User: Here is the target, a YkgJ family cysteine cluster protein from Paraburkholderia: MATLTESEAQHDEQVVTRWRELESGKLARVIGIVNEQALSIKQRHHHRVNAVINSSGMTIYAKIEALWEAVDELGAVAKPHAACRKGCSHCCHTSVLMPEQEAALIGRRIGVKPRTVTGLTRRGDVAAGYGNPCPFLKGDACSIYSSRPLACRQQFNMDSDALLCELIGGPSKVPYLNLMDYQTALAMVTTSQRDCIGRDPSSGRPVPLTVTTAPAVGDIRQFFPKGRP

And here is the starting minibinder, 87 residues long: MDYSKYVRQKLYNIALKVAKDYYNNPEIKDVSEVMQMYKDELQELYDMAETPEAKKLFKEFVDYVAVFIEIGGGTDVDNLTEVDFKD

Predicted complex (target, then binder):
């Protein structure tokens, strides 16, 4: 049985206390403000994101960049209300998962060829802790900030400071702004298609069916183990 | 009618519902439980694929989408279990 250090036990107590404060109504109020300010943006994004997903004329890279832009637009609304600020780097010590096409886009933009990854890397495959920094973390800043994957663009801690992002004794639950629908859209646009034969449920007749094939998913450390810029 | 567009749009809408249900229901601790709540709708899409290869690829796509829902759920989301489909 592992024992907690005094520092870890103190941090655990602070985390419990902070969540009681957040759940007493503080978090709901901050989220409500951000959601109100983001309403028209999200309404516009609903149509734009759906069009991006279904576009036959856009390249995969253009689709990914459109999703990056959409999330950055929301980020501009969220940032004044979030704990996240320049120089904060706790989340750079946790998993940063992306599909291989996003890694390829990043690699193209920064002039570094990503390593090949196979299969579907999960959050549990990547240790969270200050001993496991992102390869692009230089000091306390990201060296590829304008080319960050969507996972890094979406993370807005809606608390007042970085307490819950601290990795003392392991990761804690963080009150992130909900941007899950943009991650879902990224999943949809980064797949390939294959023509198959389906079946019409009402008639039973064969019909053309396009089936989506999933790409590899990796962590940023797998794709860019040596980092650079 | 464009069946390819229908399947993609339907799966996307299911994934959005899963993400919303998971995020807005704190008693649900596992995204796999939420995915299972939509298994009849997912099964319908699975059944539209008539070949073993197409069915396999659909399973892989569902698993792939679910991983991104997990990513959006934050640092305390556990890995998914696969959705079981019936042949």
């Amino acid at each position: 049985m592992a024992t907690l250090t005094e520092s870890e036990a103190q941090h655990d107590e602070q985390v419990v206390t902070r969540w009681r404060e957040l759940e007493s109504g503080k978090l709901a109020r901050v989220i409500g403000i951000v959601n109100e300010q983001a309403l028209s943006i999200k309404q516009r994004h609903h149509h734009r994101v759906n069009a991006v997903i279904n576009s036959s004329g856009m390249t995969i890279y253009a689709k990914i960049e459109a999703l990056w832009e959409a999330v950055d637009e929301l980020g501009a609304v969220a940032k004044p209300h979030a704990a996240c600020r320049k120089g904060c780097s706790h989340c750079c010590h946790t998993s940063v998962l992306m599909p291989e096409q996003e890694a390829a886009l990043i690699g193209r933009r920064i002039g570094v060829k990503p390593r090949t990854v196979t299969g579907l890397t999960r959050r549990g495959d990547v240790a969270a802790g200050y001993g496991n920094p992102c390869p692009f973390l230089k000091g306390d800043a990201c060296s590829i900030y304008s080319s960050r994957p969507l996972a890094c663009r979406q993370q807005f801690n809606m608390d007042s400071d970085a307490l819950l992002c601290e990795l003392i004794g392991g990761p804690s639950k963080v009150p992130y702004l909900n941007l899950m629908d943009y991650q879902t859209a990224l999943a949809m646009v980064t797949t390939s298609q294959r023509d198959c034969i389906g079946r019409d449920p009402s008639s039973g007749r064969p019909v053309p069916l396009t089936v989506t094939t999933a790409p590899a998913v990796g962590d940023i450390r797998q794709f860019f183990p040596k980092g650079r810029p | 009618m464009d069946y390819s567009k229908y399947v993609r749009q339907k799966l996307y809408n299911i994934a959005l519902k899963v993400a919303k249900d998971y995020y807005n229901n704190p008693e649900i601790k596992d995204v796999s439980e939420v995915m299972q709540m939509y298994k009849d709708e997912l099964q319908e899409l699975y059944d539209m694929a008539e070949t073993p290869e197409a069915k396999k690829l659909f399973k892989e796509f569902v698993d792939y989408v679910a991983v991104f829902i997990e990513i959006g759920g934050g640092t305390d989301v556990d890995n998914l279990t696969e959705v079981d489909f019936k042949d």

Where do they meet?

Reply: The binder's first and third helices lie against a target helix bearing Q183, T184, A187 and M188. The third also reaches the target's L120 to R123 stretch, while the loop before it meets a target strand around C196 to R199. All structures and binding outcomes here are computed, with no experimental measurement behind them. Each round tests one swap against the parent sequence, the best design so far.

User: What's the binding outcome of Y12E?

Reply: Y12, in the binder's first helix, rests against target I53, T184 and M188. The prediction is a reduction. Glutamate keeps only M188, probably because a short, charged side chain covers this largely nonpolar patch poorly.

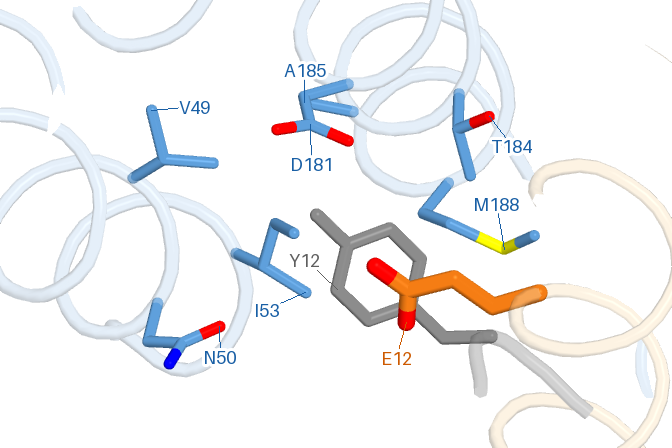
Y12E beside target I53, T184 and M188, with the old side chain gray, the new one orange and target residues blue. In every panel, a dashed line is a polar contact in that particular model; some don't hold up in repeat predictions, and the text doesn't count them.

User: Suppose A15Q is introduced. What happens to binding?

Reply: A15, a turn further along, only grazes target T184. Predicted binding decreases. Glutamine reaches T184, but binder L16 loses its contact there and binder R8 its hydrogen bond to target T212. The helix may sit less well, though the cause is unclear.

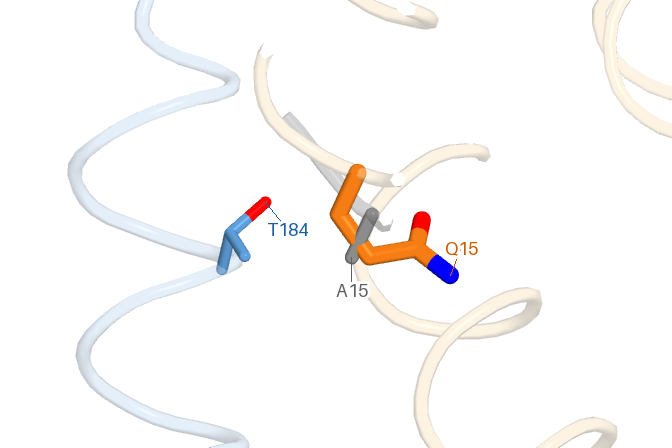
A15Q beside target T184.

User: Tell me if Y23R compromises binding.

Reply: Y23, late in the first helix, lies against target N178 and M180. The swap strengthens predicted binding and enters the parent sequence. Arginine only brushes N178 and D181, but its positive charge plausibly suits the acidic D181. New contacts elsewhere, including binder V65 with target M188, may contribute.

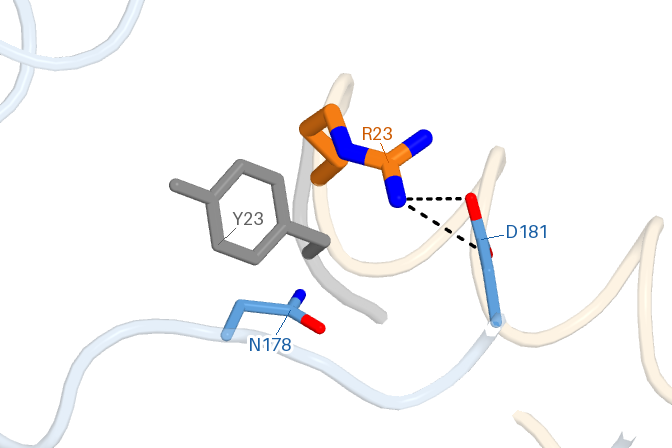
Y23R near target N178 and D181, with the old binder laid onto the new pose.

User: Could you help me understand how Y64H affects recognition of the target?

Reply: Y64, in the third helix, nestles among target A187, T191, A214, P215 and V217 and hydrogen-bonds to T190. Recognition is predicted to suffer. Histidine touches L120 and A214 and bonds to the P215 backbone, but the smaller ring apparently fills the pocket less well and misses T190.

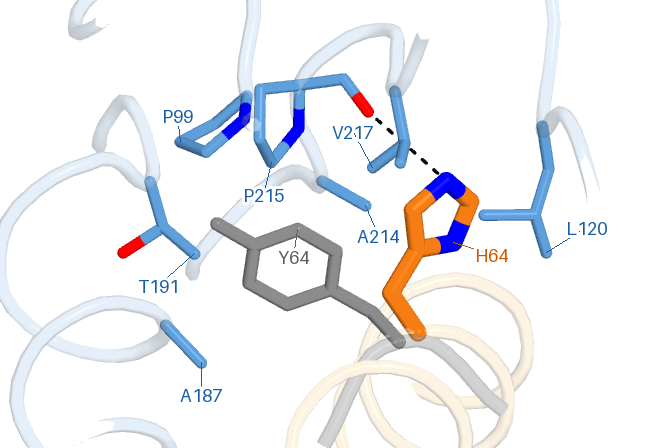
Y64H among target L120, A187, A214 and P215.

User: What's the outcome of A15Y?

Reply: In the current parent sequence, A15 sits against target T184. No meaningful shift is predicted, so alanine stays. Tyrosine hardly touches T184. Since this large ring is tolerated, bulk alone seems not to explain the glutamine result.

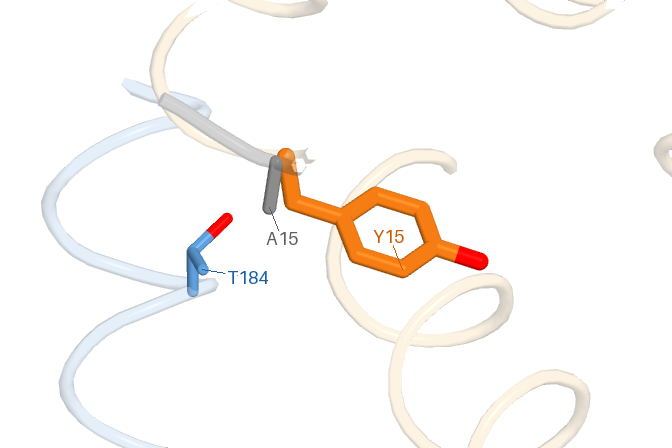
A15Y beside target T184.

User: What happens to binding with R8L?

Reply: R8, in the first helix, lies against target M188 and hydrogen-bonds to its backbone and to T191. Modelled binding decreases. Leucine still touches M188 but cannot make either side-chain hydrogen bond, which likely explains the loss.

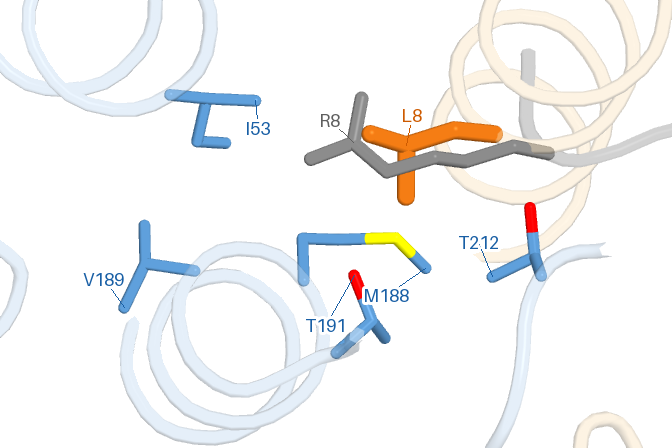
R8L near target M188 and T191.

User: Does F68N compromise binding?

Reply: F68, in the third helix, contacts target P99, Q183, L186, A187 and V217. Predicted binding strengthens, and the swap joins Y23R in the parent sequence. Asparagine touches only Q183 and A187 and hydrogen-bonds to Q183, while binder V67 picks up V217. A smaller, polar side chain may suit the spot beside Q183 and let its neighbours settle.

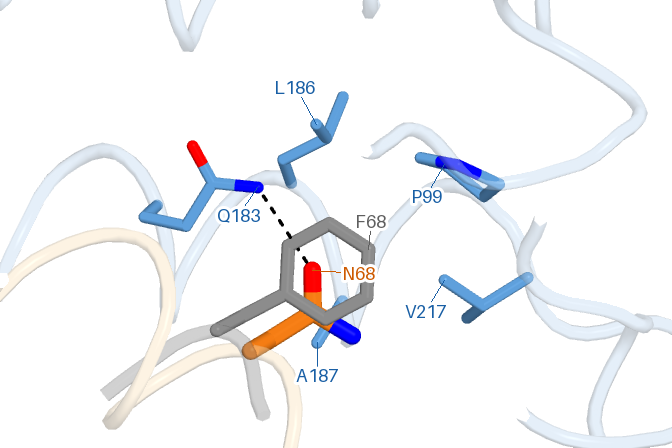
F68N among target P99, Q183, L186, A187 and V217.

User: How does D63K affect recognition?

Reply: D63, also in the third helix, skims target L120. Predicted recognition is essentially the same, so the swap is not kept. Lysine leans on L120, but reversing the charge seems to matter little beside an uncharged partner.

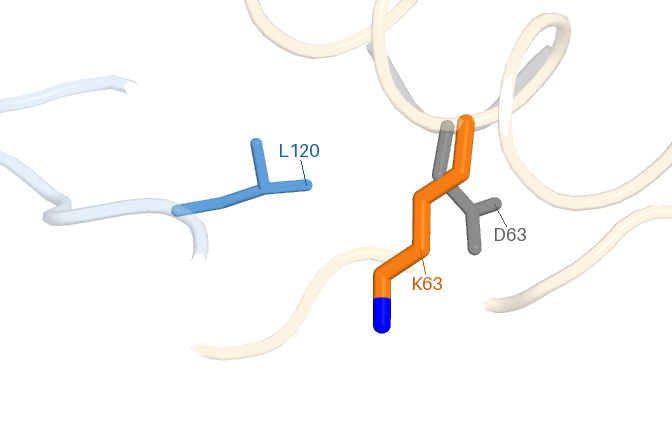
D63K beside target L120.

User: What's the binding outcome of G73A?

Reply: G73, at the end of that helix, makes glancing contact with target M180. The predictions show no meaningful shift, and glycine remains. The added methyl group meets M180, probably too small a gain to register.

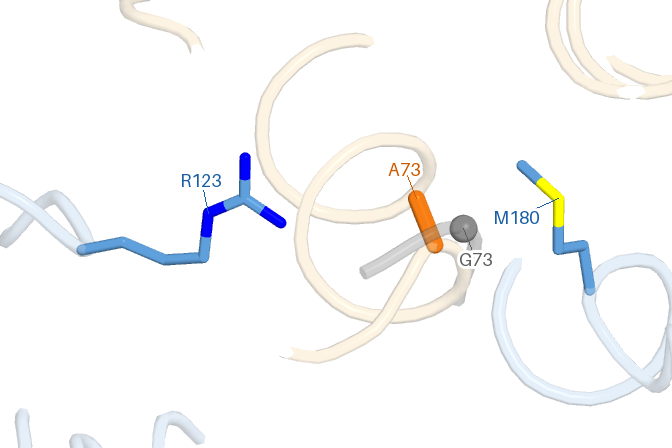
G73A near target R123 and M180.

User: Say N68Q goes in. What happens to binding?

Reply: N68 touches target Q183 and A187 and hydrogen-bonds to Q183. Predicted binding stays put, so asparagine is retained. Glutamine keeps both contacts without the hydrogen bond. That suggests the earlier gain owes more to replacing the bulky ring with a polar group than to that particular bond.

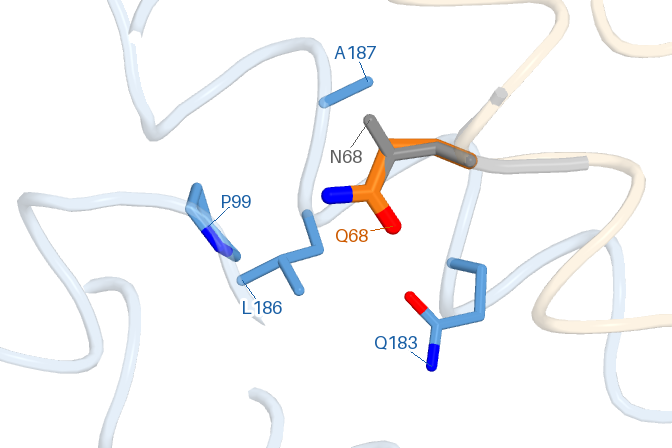
N68Q beside target Q183 and A187.

User: Tell me whether V67P compromises binding.

Reply: V67, within the third helix, fits against target L120, R122 and V217. Predicted binding is severely compromised. No reliable bound arrangement emerges, so there are no new contacts to describe. Proline lacks the backbone NH a helix needs, and probably distorts this central part of the interface.

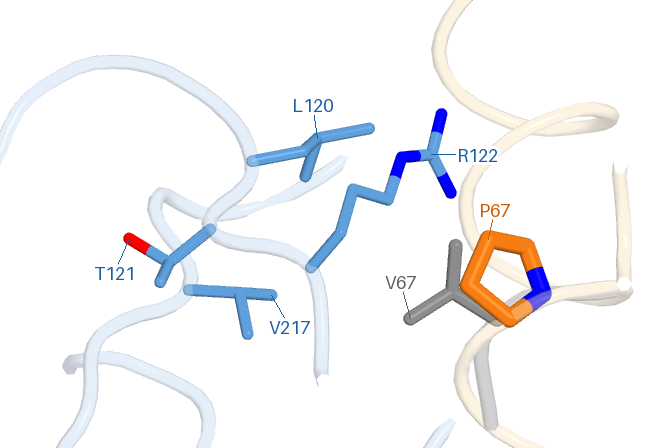
V67P with target L120, R122 and V217.

User: What does I71Q do to recognition?

Reply: I71, a turn later, contacts target L97 and Q183. Recognition looks essentially the same in the predictions, and isoleucine stays. Glutamine keeps both partners, reaches A151, and hydrogen-bonds to Q183 and the L97 backbone. Those bonds may only repay the cost of taking a polar group out of water.

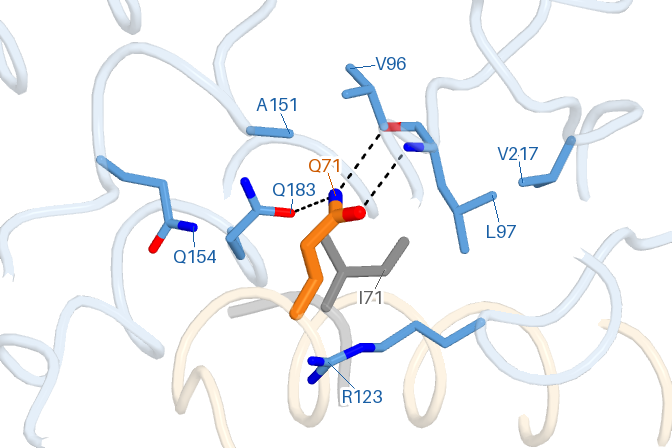
I71Q among target L97, A151, Q154 and Q183.

User: And the binding outcome of E60I?

Reply: E60, in the third helix, has only a faint contact with target A214. No meaningful shift is expected, and the parent sequence is unchanged. Isoleucine merely grazes L120, T213 and A214, so it likely buries too little surface to help.

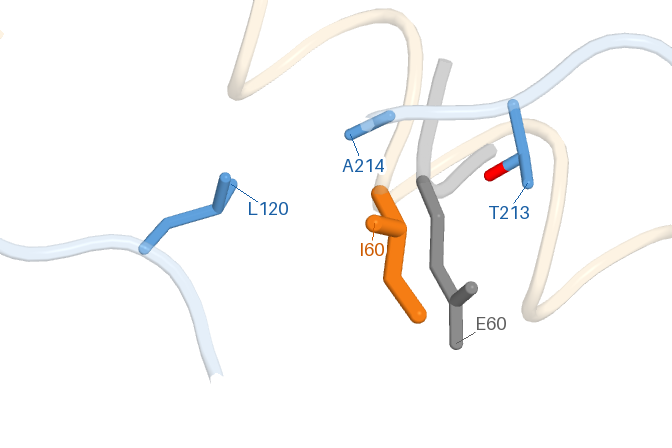
E60I near target L120, T213 and A214.

User: If A49Y is introduced, what happens to binding?

Reply: A49, in the binder loop after the second helix, has no consistent contact with the target. Predicted binding increases, and the swap is carried forward. Tyrosine lies against target C196, L209, T210 and V211 and hydrogen-bonds to the T210 backbone. It appears to anchor the loop on strand surface that alanine cannot reach. The binder also shifts, with its Y3 gaining target D200 and V207, so the benefit may not be purely local.

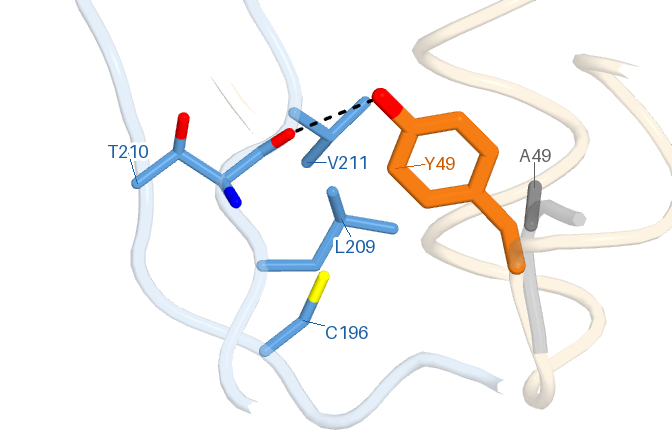
A49Y against target C196, L209, T210 and V211.

User: Is binding compromised by L57F?

Reply: L57, early in the third helix, rests on target R194, V211 and T213. Predicted binding is intact but no better, so leucine stays. Phenylalanine meets the same residues, suggesting that either hydrophobic side chain covers this patch adequately.

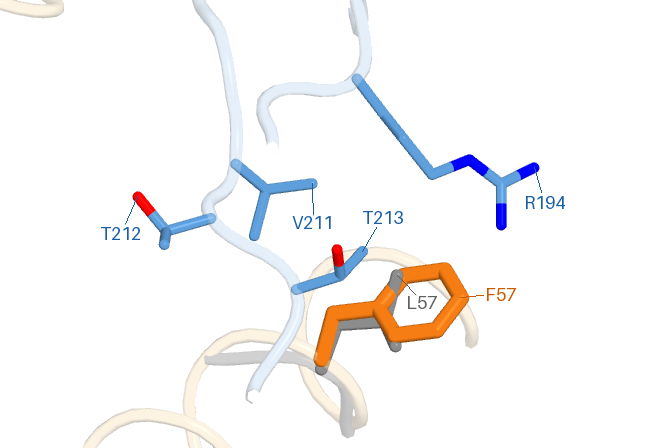
L57F against target R194, V211 and T213.

User: Help me understand the effect of M48D on recognition.

Reply: M48 ends the second helix, touching target P201 and forming a backbone-to-backbone hydrogen bond with R199. Predicted recognition suffers. Aspartate keeps that bond but loses P201, and binder Y3 loses target D200. The likely cost is the missing nonpolar contact, perhaps compounded by a negative charge near D200.

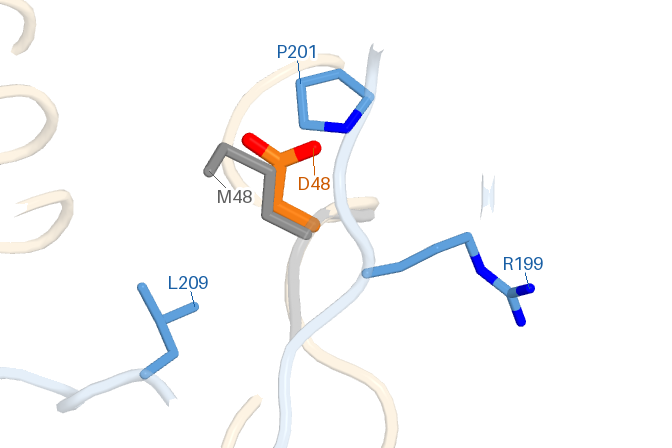
M48D near target R199 and P201.

User: What's the outcome of N68F, now that the parent sequence has Y49?

Reply: N68 still hydrogen-bonds to target Q183 and touches A187. A reduction in binding is predicted. Phenylalanine regains its old contacts with P99, Q183, L186, A187 and V217, but binder V67 loses V217 and binder Y64 loses target L120. This supports the idea that the ring gets in its neighbours' way, despite touching more of the target itself.

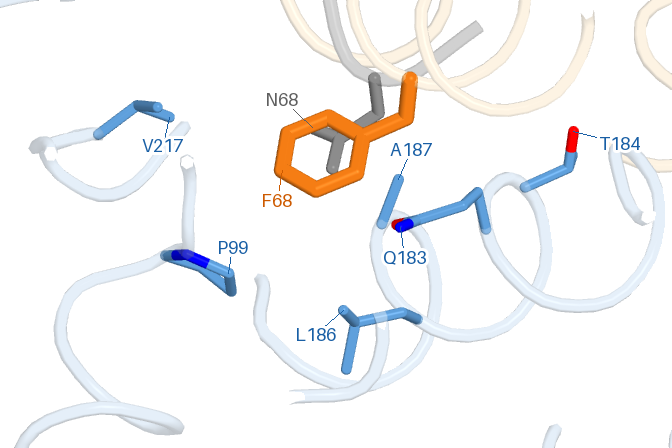
N68F among target P99, Q183, L186, A187 and V217.

User: What happens to binding with R23E?

Reply: R23 now touches and hydrogen-bonds to target N178 and forms a salt bridge with D181. Computed binding decreases. Glutamate keeps both interactions with N178 but loses the salt bridge, placing like charges near each other. Together with Y23R, this points to a preference for positive charge here.

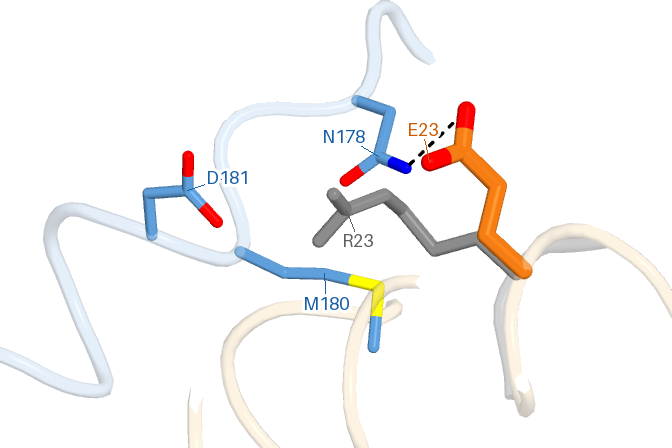
R23E near target N178 and D181.

User: Which design is best overall?

Reply: The one carrying Y23R, A49Y and F68N. Its interface is confidently modelled, and it is predicted to bind far better than the starting design.

Its sequence is: MDYSKYVRQKLYNIALKVAKDYRNNPEIKDVSEVMQMYKDELQELYDMYETPEAKKLFKEFVDYVAVNIEIGGGTDVDNLTEVDFKD

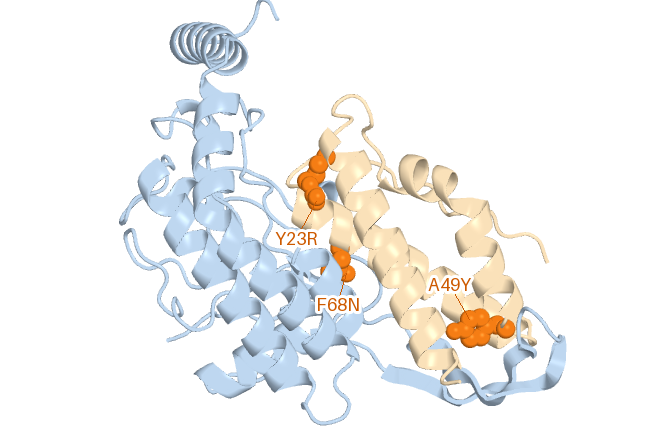
The final complex, with the target pale blue, the binder pale orange and the side chains that differ from the start as orange spheres.

User: So what does this target want from a binder?

Reply: The predictions favor aromatic anchors at binder positions 12, 49 and 64: tyrosine against target I53 and M188, against the strands bearing C196 and V211, and in the pocket by T190 and P215. Binder F61, L57 and M48 add nonpolar contact, although F61 is never varied. At polar sites, they favor arginine at binder position 23 beside target D181, an amide side chain at 68 beside target Q183, and arginine over leucine at 8.

Binder positions 57, 60, 63, 71 and 73 tolerate their swaps with no predicted gain. The predictions disfavor acidic residues at 12, 23 and 48, glutamine at 15, histidine at 64, phenylalanine at 68 and, most strongly, proline at 67, within the helix that carries much of the interface.